The target, an MD-2-related lipid-recognition domain-containing protein from Rhabditida: MHRFLLATSLLLCSSFHAFPVENLADCPFPNGTDKQIHSYMCSDNEQFSITDIQTLDKNGKPIYPIDPRQEFILNLTTYNHGPQIDDNHVNVKINQYKSGWSGDCAWTAIPTFGLLNGIDGCDFAHNCPLTSGPLFLILPLDLSQFSAIINMLAAYKPYELEIRMFNYNKGNTAHEEIACVMAQVELS

The starting design, a 66-residue minibinder: QNYDLVATLEDNGIYYVKNSDDELIAHYTAEEYVLFLDLIREMLEYHPDRLESPEVYDQLKNFLKQ

Modelled complex:
Amino acid sequence: MHRFLLATSLLLCSSFHAFPVENLADCPFPNGTDKQIHSYMCSDNEQFSITDIQTLDKNGKPIYPIDPRQEFILNLTTYNHGPQIDDNHVNVKINQYKSGWSGDCAWTAIPTFGLLNGIDGCDFAHNCPLTSGPLFLILPLDLSQFSAIINMLAAYKPYELEIRMFNYNKGNTAHEEIACVMAQVELS
Amino acid sequence: QNYDLVATLEDNGIYYVKNSDDELIAHYTAEEYVLFLDLIREMLEYHPDRLESPEVYDQLKNFLKQ
């Protein structure tokens, strides 16, 4: 009787050895991001506005989703409502649209520990100068210096980039924010 | 940001990463958690000057010791 109960308990423990697998199933793509980039300005009445973002390969042909391991081009339709910006810095936050603790889909932060802060826009994004008035910018981007972050990003998932730009013109000590844009995108 | 972190593996197989203010910082599958630890190691070794503050270096180093 005692040996039978021990054997039964061990069998029950064996049958519970396979723990539940994660239930973080794929979330549906929000805002049409399965087909194209979705963007909007996250602050009103700032100096620099971005009204359209087109994603191109290194040869200038439309592509989607974006492979962050390859050079790509952003074709931006923009407007500078103020004086020329000769120098800018960029801060980026990344969210992933995924299931949380509750099982609901939500934009969930990806910790970057400051790696994406203070990016030199002129050097990295080739976005200088930002002259006054309408601007149509062709920006070749190479993300290879951010490979540690890129390696955390799952393929064919929706991401959100919160991109804030700051005035760093020579002699400017305020370093005021000039733009805040949310870019929601599928990465391959 | 407070990066005095604790990770807990729950029965659903997910690592939940919280700070000492009980804020959920991230949640990961086991595969994602390995990549998260690799990111922290790379930041501490190659990019310590880009961390949000000098305090974050010590917080992340302590986290890696578990």

The site centred on a largely hydrophobic target loop bearing P111, F113 and L115, together with a helical patch formed by A148, I149 and M152. The binder laid its first helix across both, while its strands reached the target's K98 and W101. Throughout, residues numbered above 66 belong to the target and the others to the binder.

All structures and binding outcomes here were computed, not measured. Each variant was compared with the reference, the best design up to that point, beginning with the starting design.

The first variant combined Y3N and F36S, and its predicted affinity was far lower. Y3 had rested against the target's F113, and F36, on the first helix, against P111, F113 and M152. The variant had no reliable pose, plausibly because two small polar side chains could not cover the nonpolar surface that the rings had buried.

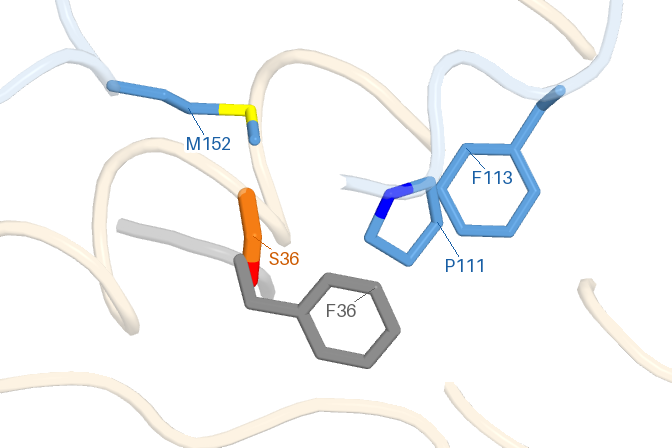
F36S is shown with the old side chain in gray, the new one in orange, and target residues P111, F113 and M152 in blue. In every panel, a dashed line is a polar contact in that particular model; the text goes by what most predictions agree on, which may be fewer bonds.

With E10N, I25V and L39K, the modelled interface deteriorated severely. E10 had made no lasting contact, I25 on the third strand had touched P111, and L39 on the first helix had sat among F113, A148, I149 and M152. Burying a charge there seems the likeliest reason that the binder could no longer be placed with confidence.

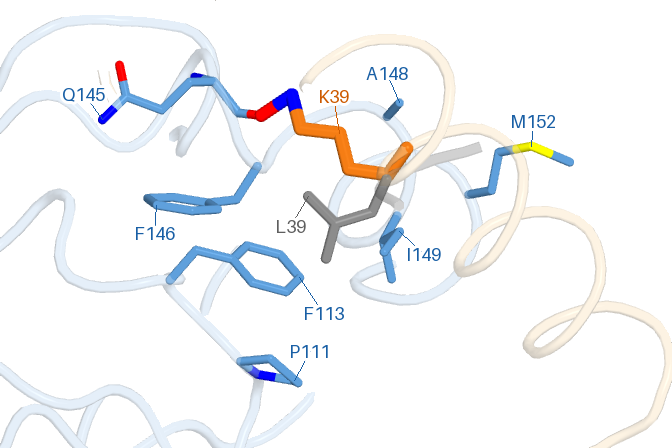
L39K is shown among target residues F113, A148, I149 and M152.

Pairing E10F with L39K also gave much lower predicted affinity, and the pose was again uncertain. I25 was intact this time and position 10 had no steady role at the interface, which strengthened the case against lysine at 39.

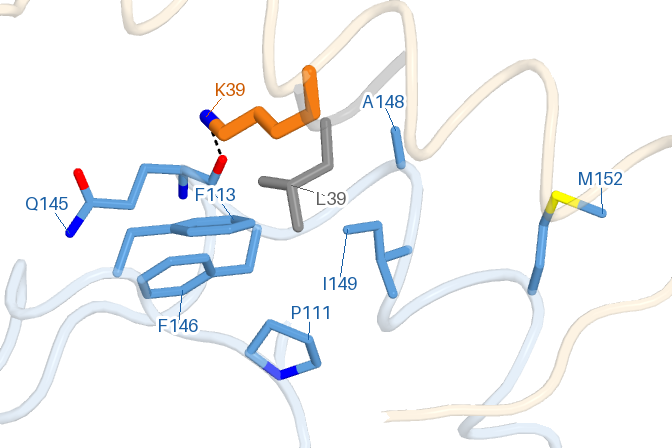
L39K appears beside the target's P111, F113, I149 and M152.

Predicted affinity was lower for L35D, R50Q and Q59S. L35 had leaned on M152, while the loop residue R50 had lain against L115 and hydrogen-bonded to the backbone of L115 and N117. Q59 had no regular partner. No dependable pose emerged, but either a carboxylate beside methionine or the shorter reach of glutamine could account for the loss.

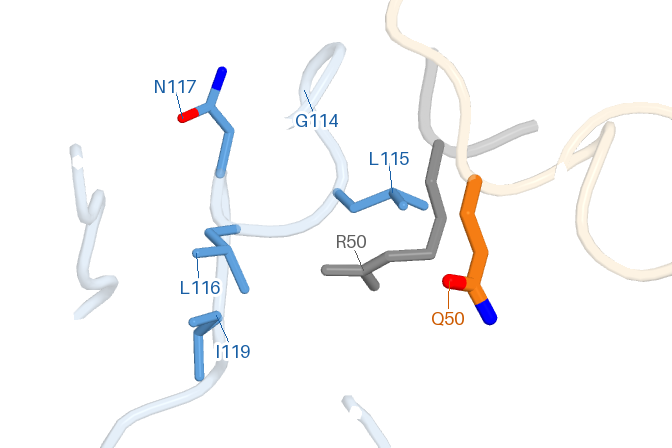
R50Q is shown with target residues G114, L115 and N117.

E32K and E52A together made the modelled interface deteriorate sharply, leaving no trustworthy pose. E32 had only grazed the target's K98, though a lysine there might repel it. E52, in a binder loop, had both contacted F113 and shared a main-chain hydrogen bond with it. Alanine can still form such a bond, so any harm at 52 presumably involved packing or loop shape.

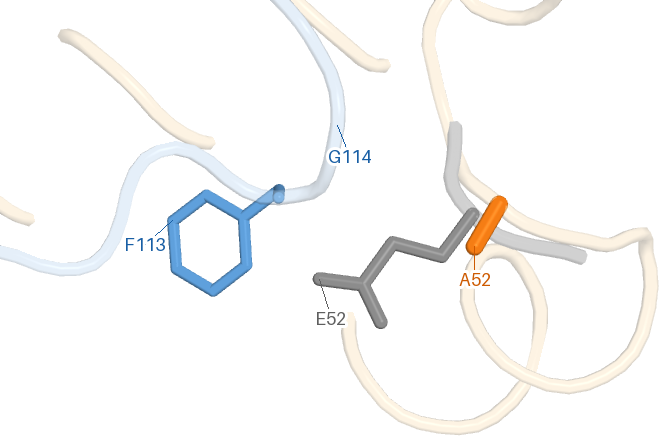
E52A is shown near target F113 and G114, with the variant laid onto the earlier design's pose.

A variant carrying D11W, Y28K and L39A had far lower predicted affinity. D11 had no stable contact, but Y28 on the third strand had met M152, as had L39. Lysine and alanine probably stripped hydrophobic cover from this patch, although the new complex was too uncertain to show it.

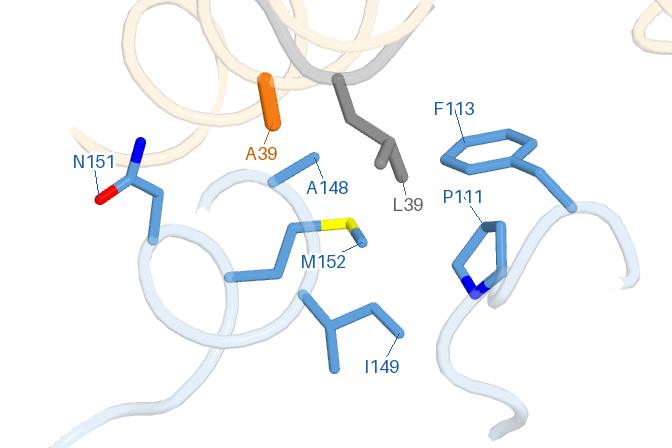
L39A is drawn with the target's F113, A148, I149 and M152.

With H27D and A30P, the modelled interface improved. H27, on the third strand, had lain against K98 and hydrogen-bonded to it through the backbone. D27 kept that bond and added a salt bridge, while neighbouring A26 lost its contact with P111. Charge pairing is the most visible explanation, but P30, which made no steady contact, may have helped by stiffening the start of the first helix. This variant became the reference.

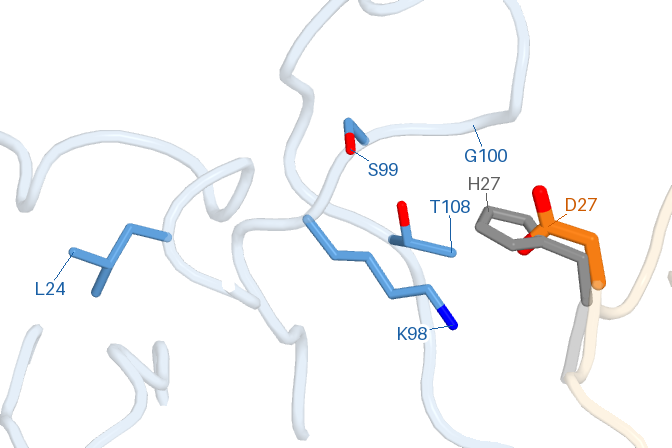
H27D is shown beside target residues K98, S99 and G100.

L39F and M43A came next, and predicted affinity was much higher. F39 retained all of leucine's partners and also reached T112 and L115. One helical turn away, A43 gave up methionine's contact with F113 but stayed against L115, and E42 gained hydrogen bonds to S147 and A148. The smaller residue at 43 may have made room for the ring at 39, though neither mutation was tested alone. Both were carried forward.

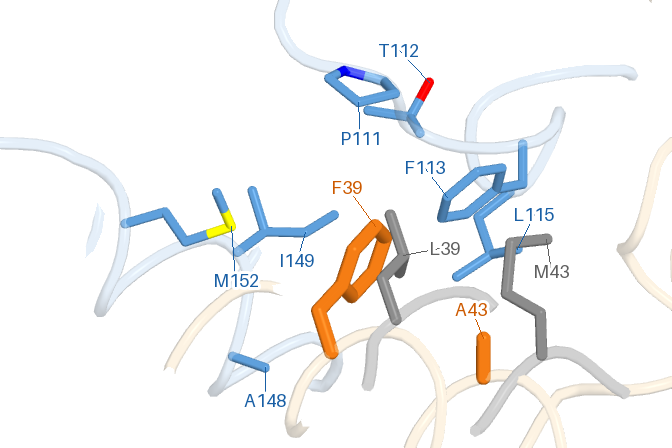
L39F and M43A are shown with target residues T112, F113, L115, I149 and M152.

Y3F with I14D left predicted affinity essentially unchanged, and the reference stood. F3 lay against F113 as tyrosine had, suggesting that the hydroxyl was dispensable. Position 14 had no persistent contact in either form, and the loss of a hydrogen bond from H47 to the backbone of Q145 carried no evident net cost.

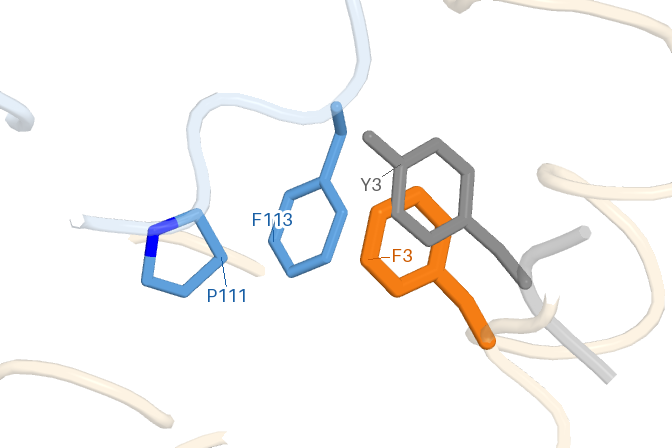
Y3F appears next to the target's P111 and F113.

The modelled interface deteriorated greatly under Y3M, N12W and F39W. Y3 had touched F113, N12 had lacked a steady partner, and F39 had spanned the target's loop and helix. Tryptophan may be too bulky for that space, but without a credible pose its effect could not be separated from the loss of the ring at 3.

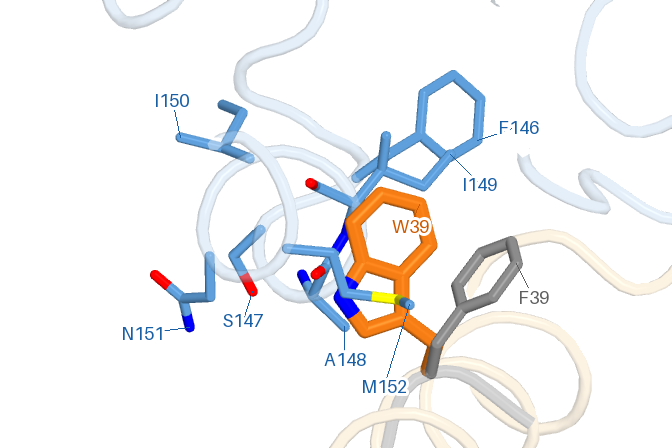
F39W is shown near target A148, I149 and M152, with the variant superimposed on the earlier design's pose.

For Y3H, Y28A and E32D, predicted affinity was far lower. Position 3 lost F113, position 28 lost M152, and position 32 no longer brushed K98 and M152. Elsewhere F36 parted from M152 and I40 from F113. New contacts from F39 to P111 and from V56 to F113 apparently did not make up for the thinner hydrophobic cover.

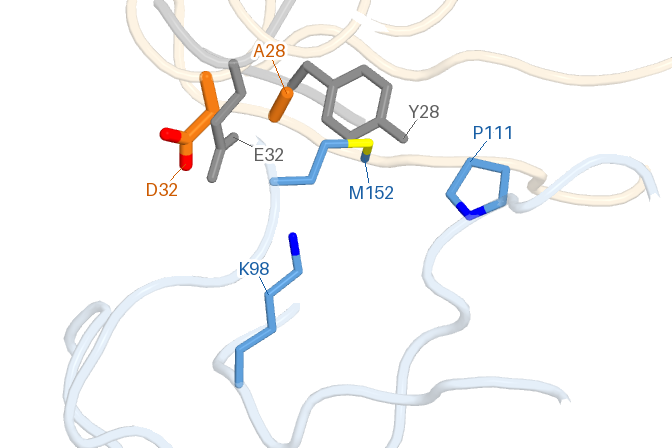
Y28A and E32D are drawn with target residues K98, P111 and M152.

Introducing E52R and L60M caused a steep deterioration of the modelled interface. Both positions had engaged F113, E52 through its backbone and L60 by packing from the second helix. The variant found no convincing placement. Reversing the charge might have unsettled the loop at 52, or flexible methionine might have fitted less well than leucine.

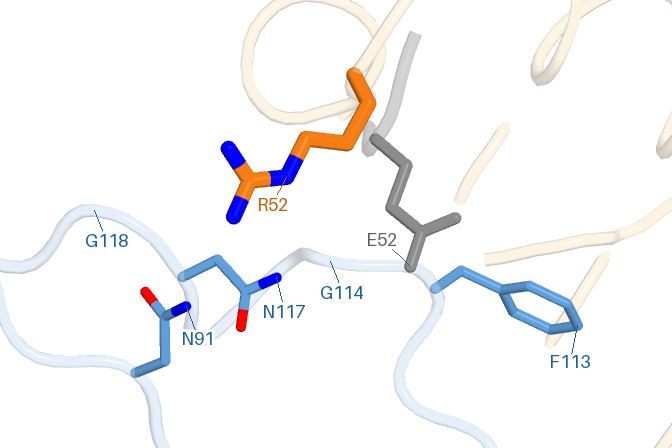
E52R is shown with the target's F113, G114 and N117.

Predicted affinity was much lower with N12L, F39W and E42Q, and the pose was unresolved. Besides the packing of F39, the reference had E42 against F146 and A148, with hydrogen bonds to S147 and A148. A second loss with W39, now with Y3 intact, supported the idea of crowding, although E42Q may have contributed.

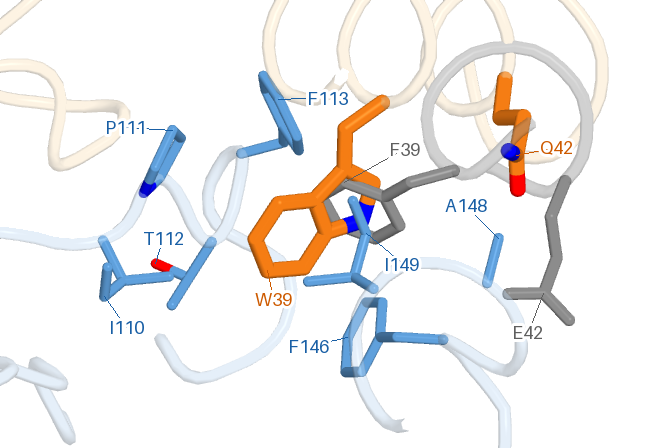
F39W and E42Q appear among target residues F113, F146, A148 and I149.

V17I, K18R and L37K gave higher predicted affinity. None of the original residues had made a steady contact, and afterwards only R18, on the second strand, lightly touched W101. Arginine can stack on tryptophan, and lysine suits an exposed helix position. However, contacts from Y28 to M152 and from L35 to N151 disappeared, as did one E42 hydrogen bond, so the contacts did not clearly explain the gain. All three mutations entered the reference.

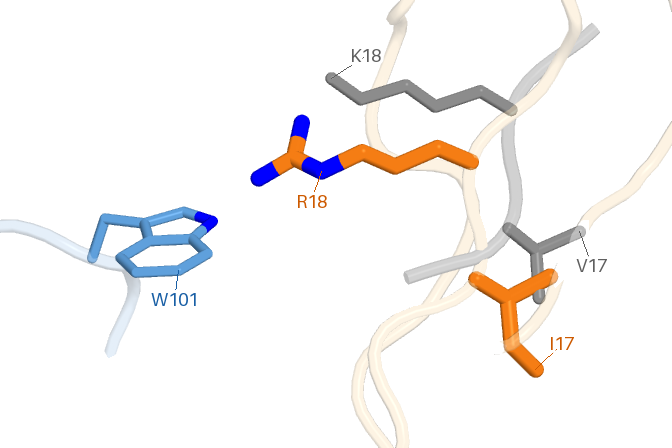
K18R and V17I are shown with the target's W101.

When Y16F, F36Y and E52L were combined, the modelled interface deteriorated badly. F16 still met W101, but Y36 kept only P111 and F113, losing M152. L52 contacted L115 in place of F113, and the main-chain hydrogen bond was gone. K98 switched its salt bridge from D27 to E32, and A43 and H47 left L115. A hydroxyl in a nonpolar patch, a displaced loop, or both could have been responsible.

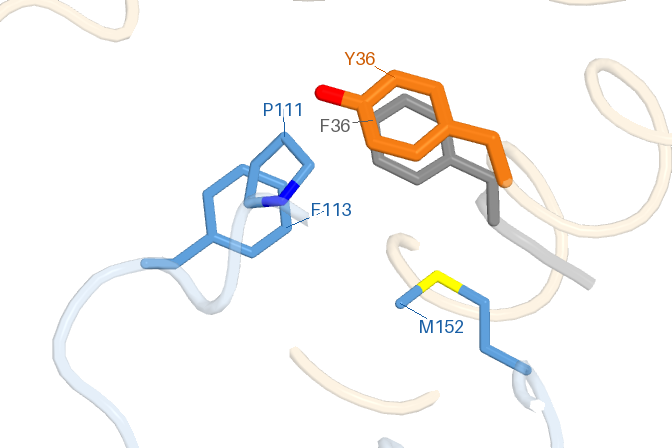
F36Y is drawn beside target residues P111, F113 and M152.

Predicted affinity stayed about level with Y16H, F36V and L60I, so the reference was kept. H16 only skimmed W101, V36 made faint contact with I110, P111 and M152, and I60 reached L115 as well as F113. The binder shifted, drawing F39 away from F113 and L115 but bringing L5 onto P111 and F113 and letting Y3 bond to the backbone of G114. These gains seem to have offset the losses.

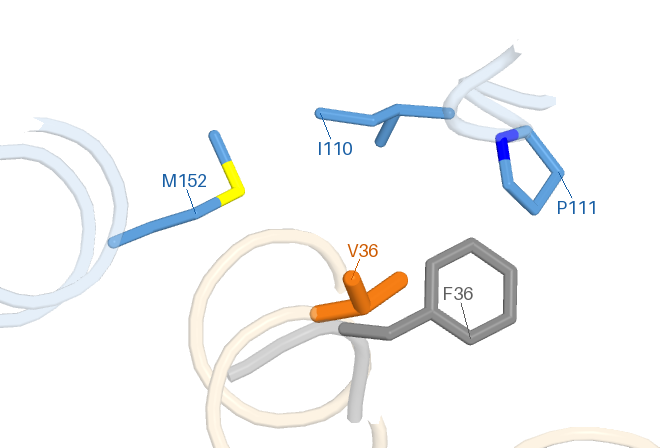
F36V is shown near target I110, P111 and M152, with the old binder laid onto the new pose.

F39I, I40M and L60Y resulted in far lower predicted affinity. M40 and Y60 both kept their predecessors' contact with F113, but I39 no longer reached T112 or L115. Y3 also left F113, I25 left P111, and D27 lost its backbone bond to K98, despite some new contacts elsewhere. The shorter, branched isoleucine probably filled the site less well, though the other two mutations may also have disturbed the fit.

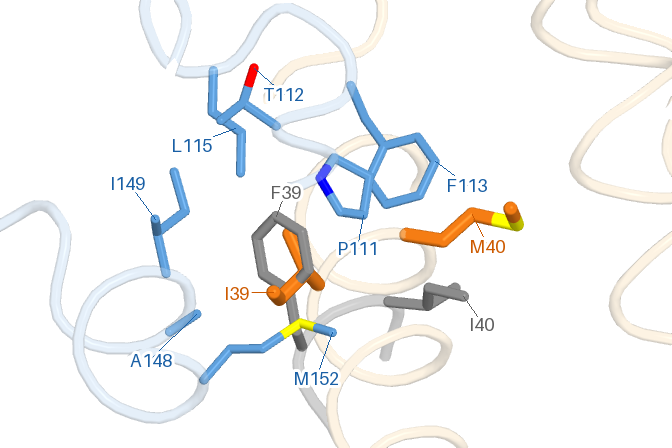
F39I and I40M are shown with the target's T112, F113, L115 and M152.

The best design overall carried V17I, K18R, H27D, A30P, L37K, L39F and M43A. Its interface was confidently modelled, and its predicted affinity was far higher than that of the starting design.

Its sequence was: QNYDLVATLEDNGIYYIRNSDDELIADYTPEEYVLFKDFIREALEYHPDRLESPEVYDQLKNFLKQ

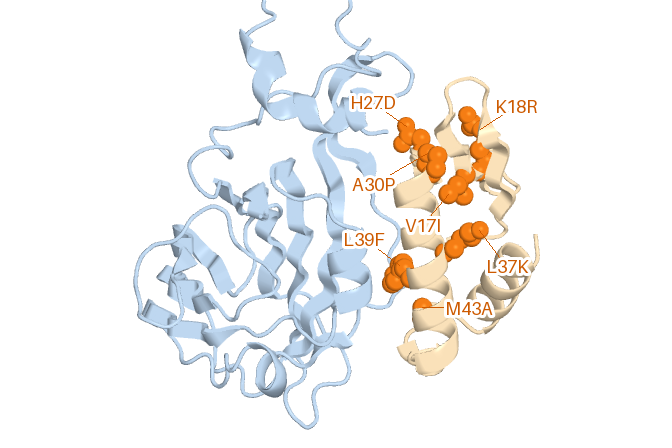
The whole final complex is shown with the target in pale blue, the binder in pale orange, and side chains that differ from the start as orange spheres.

Against this target, the predictions favored close hydrophobic packing around F113, L115 and M152. The preferred centre was phenylalanine at binder position 39, bridging the target's loop and helix, paired with a small alanine at 43. Around it lay a tyrosine or phenylalanine at 3 and nonpolar side chains at 36, 40 and 60, with valine at 36 tolerated in a variant whose pose shifted. At the edges, the favored design set aspartate at 27 against K98, tyrosine at 16 against W101, and R50 and E52 along the backbone of the target loop.

Because mutations always came in groups, the things to avoid remain inferences. The predictions disfavored variants with lysine, alanine, isoleucine or tryptophan at 39, with a hydroxyl-bearing residue at 36, with asparagine, methionine or histidine at 3, or with any of the tested replacements for E52.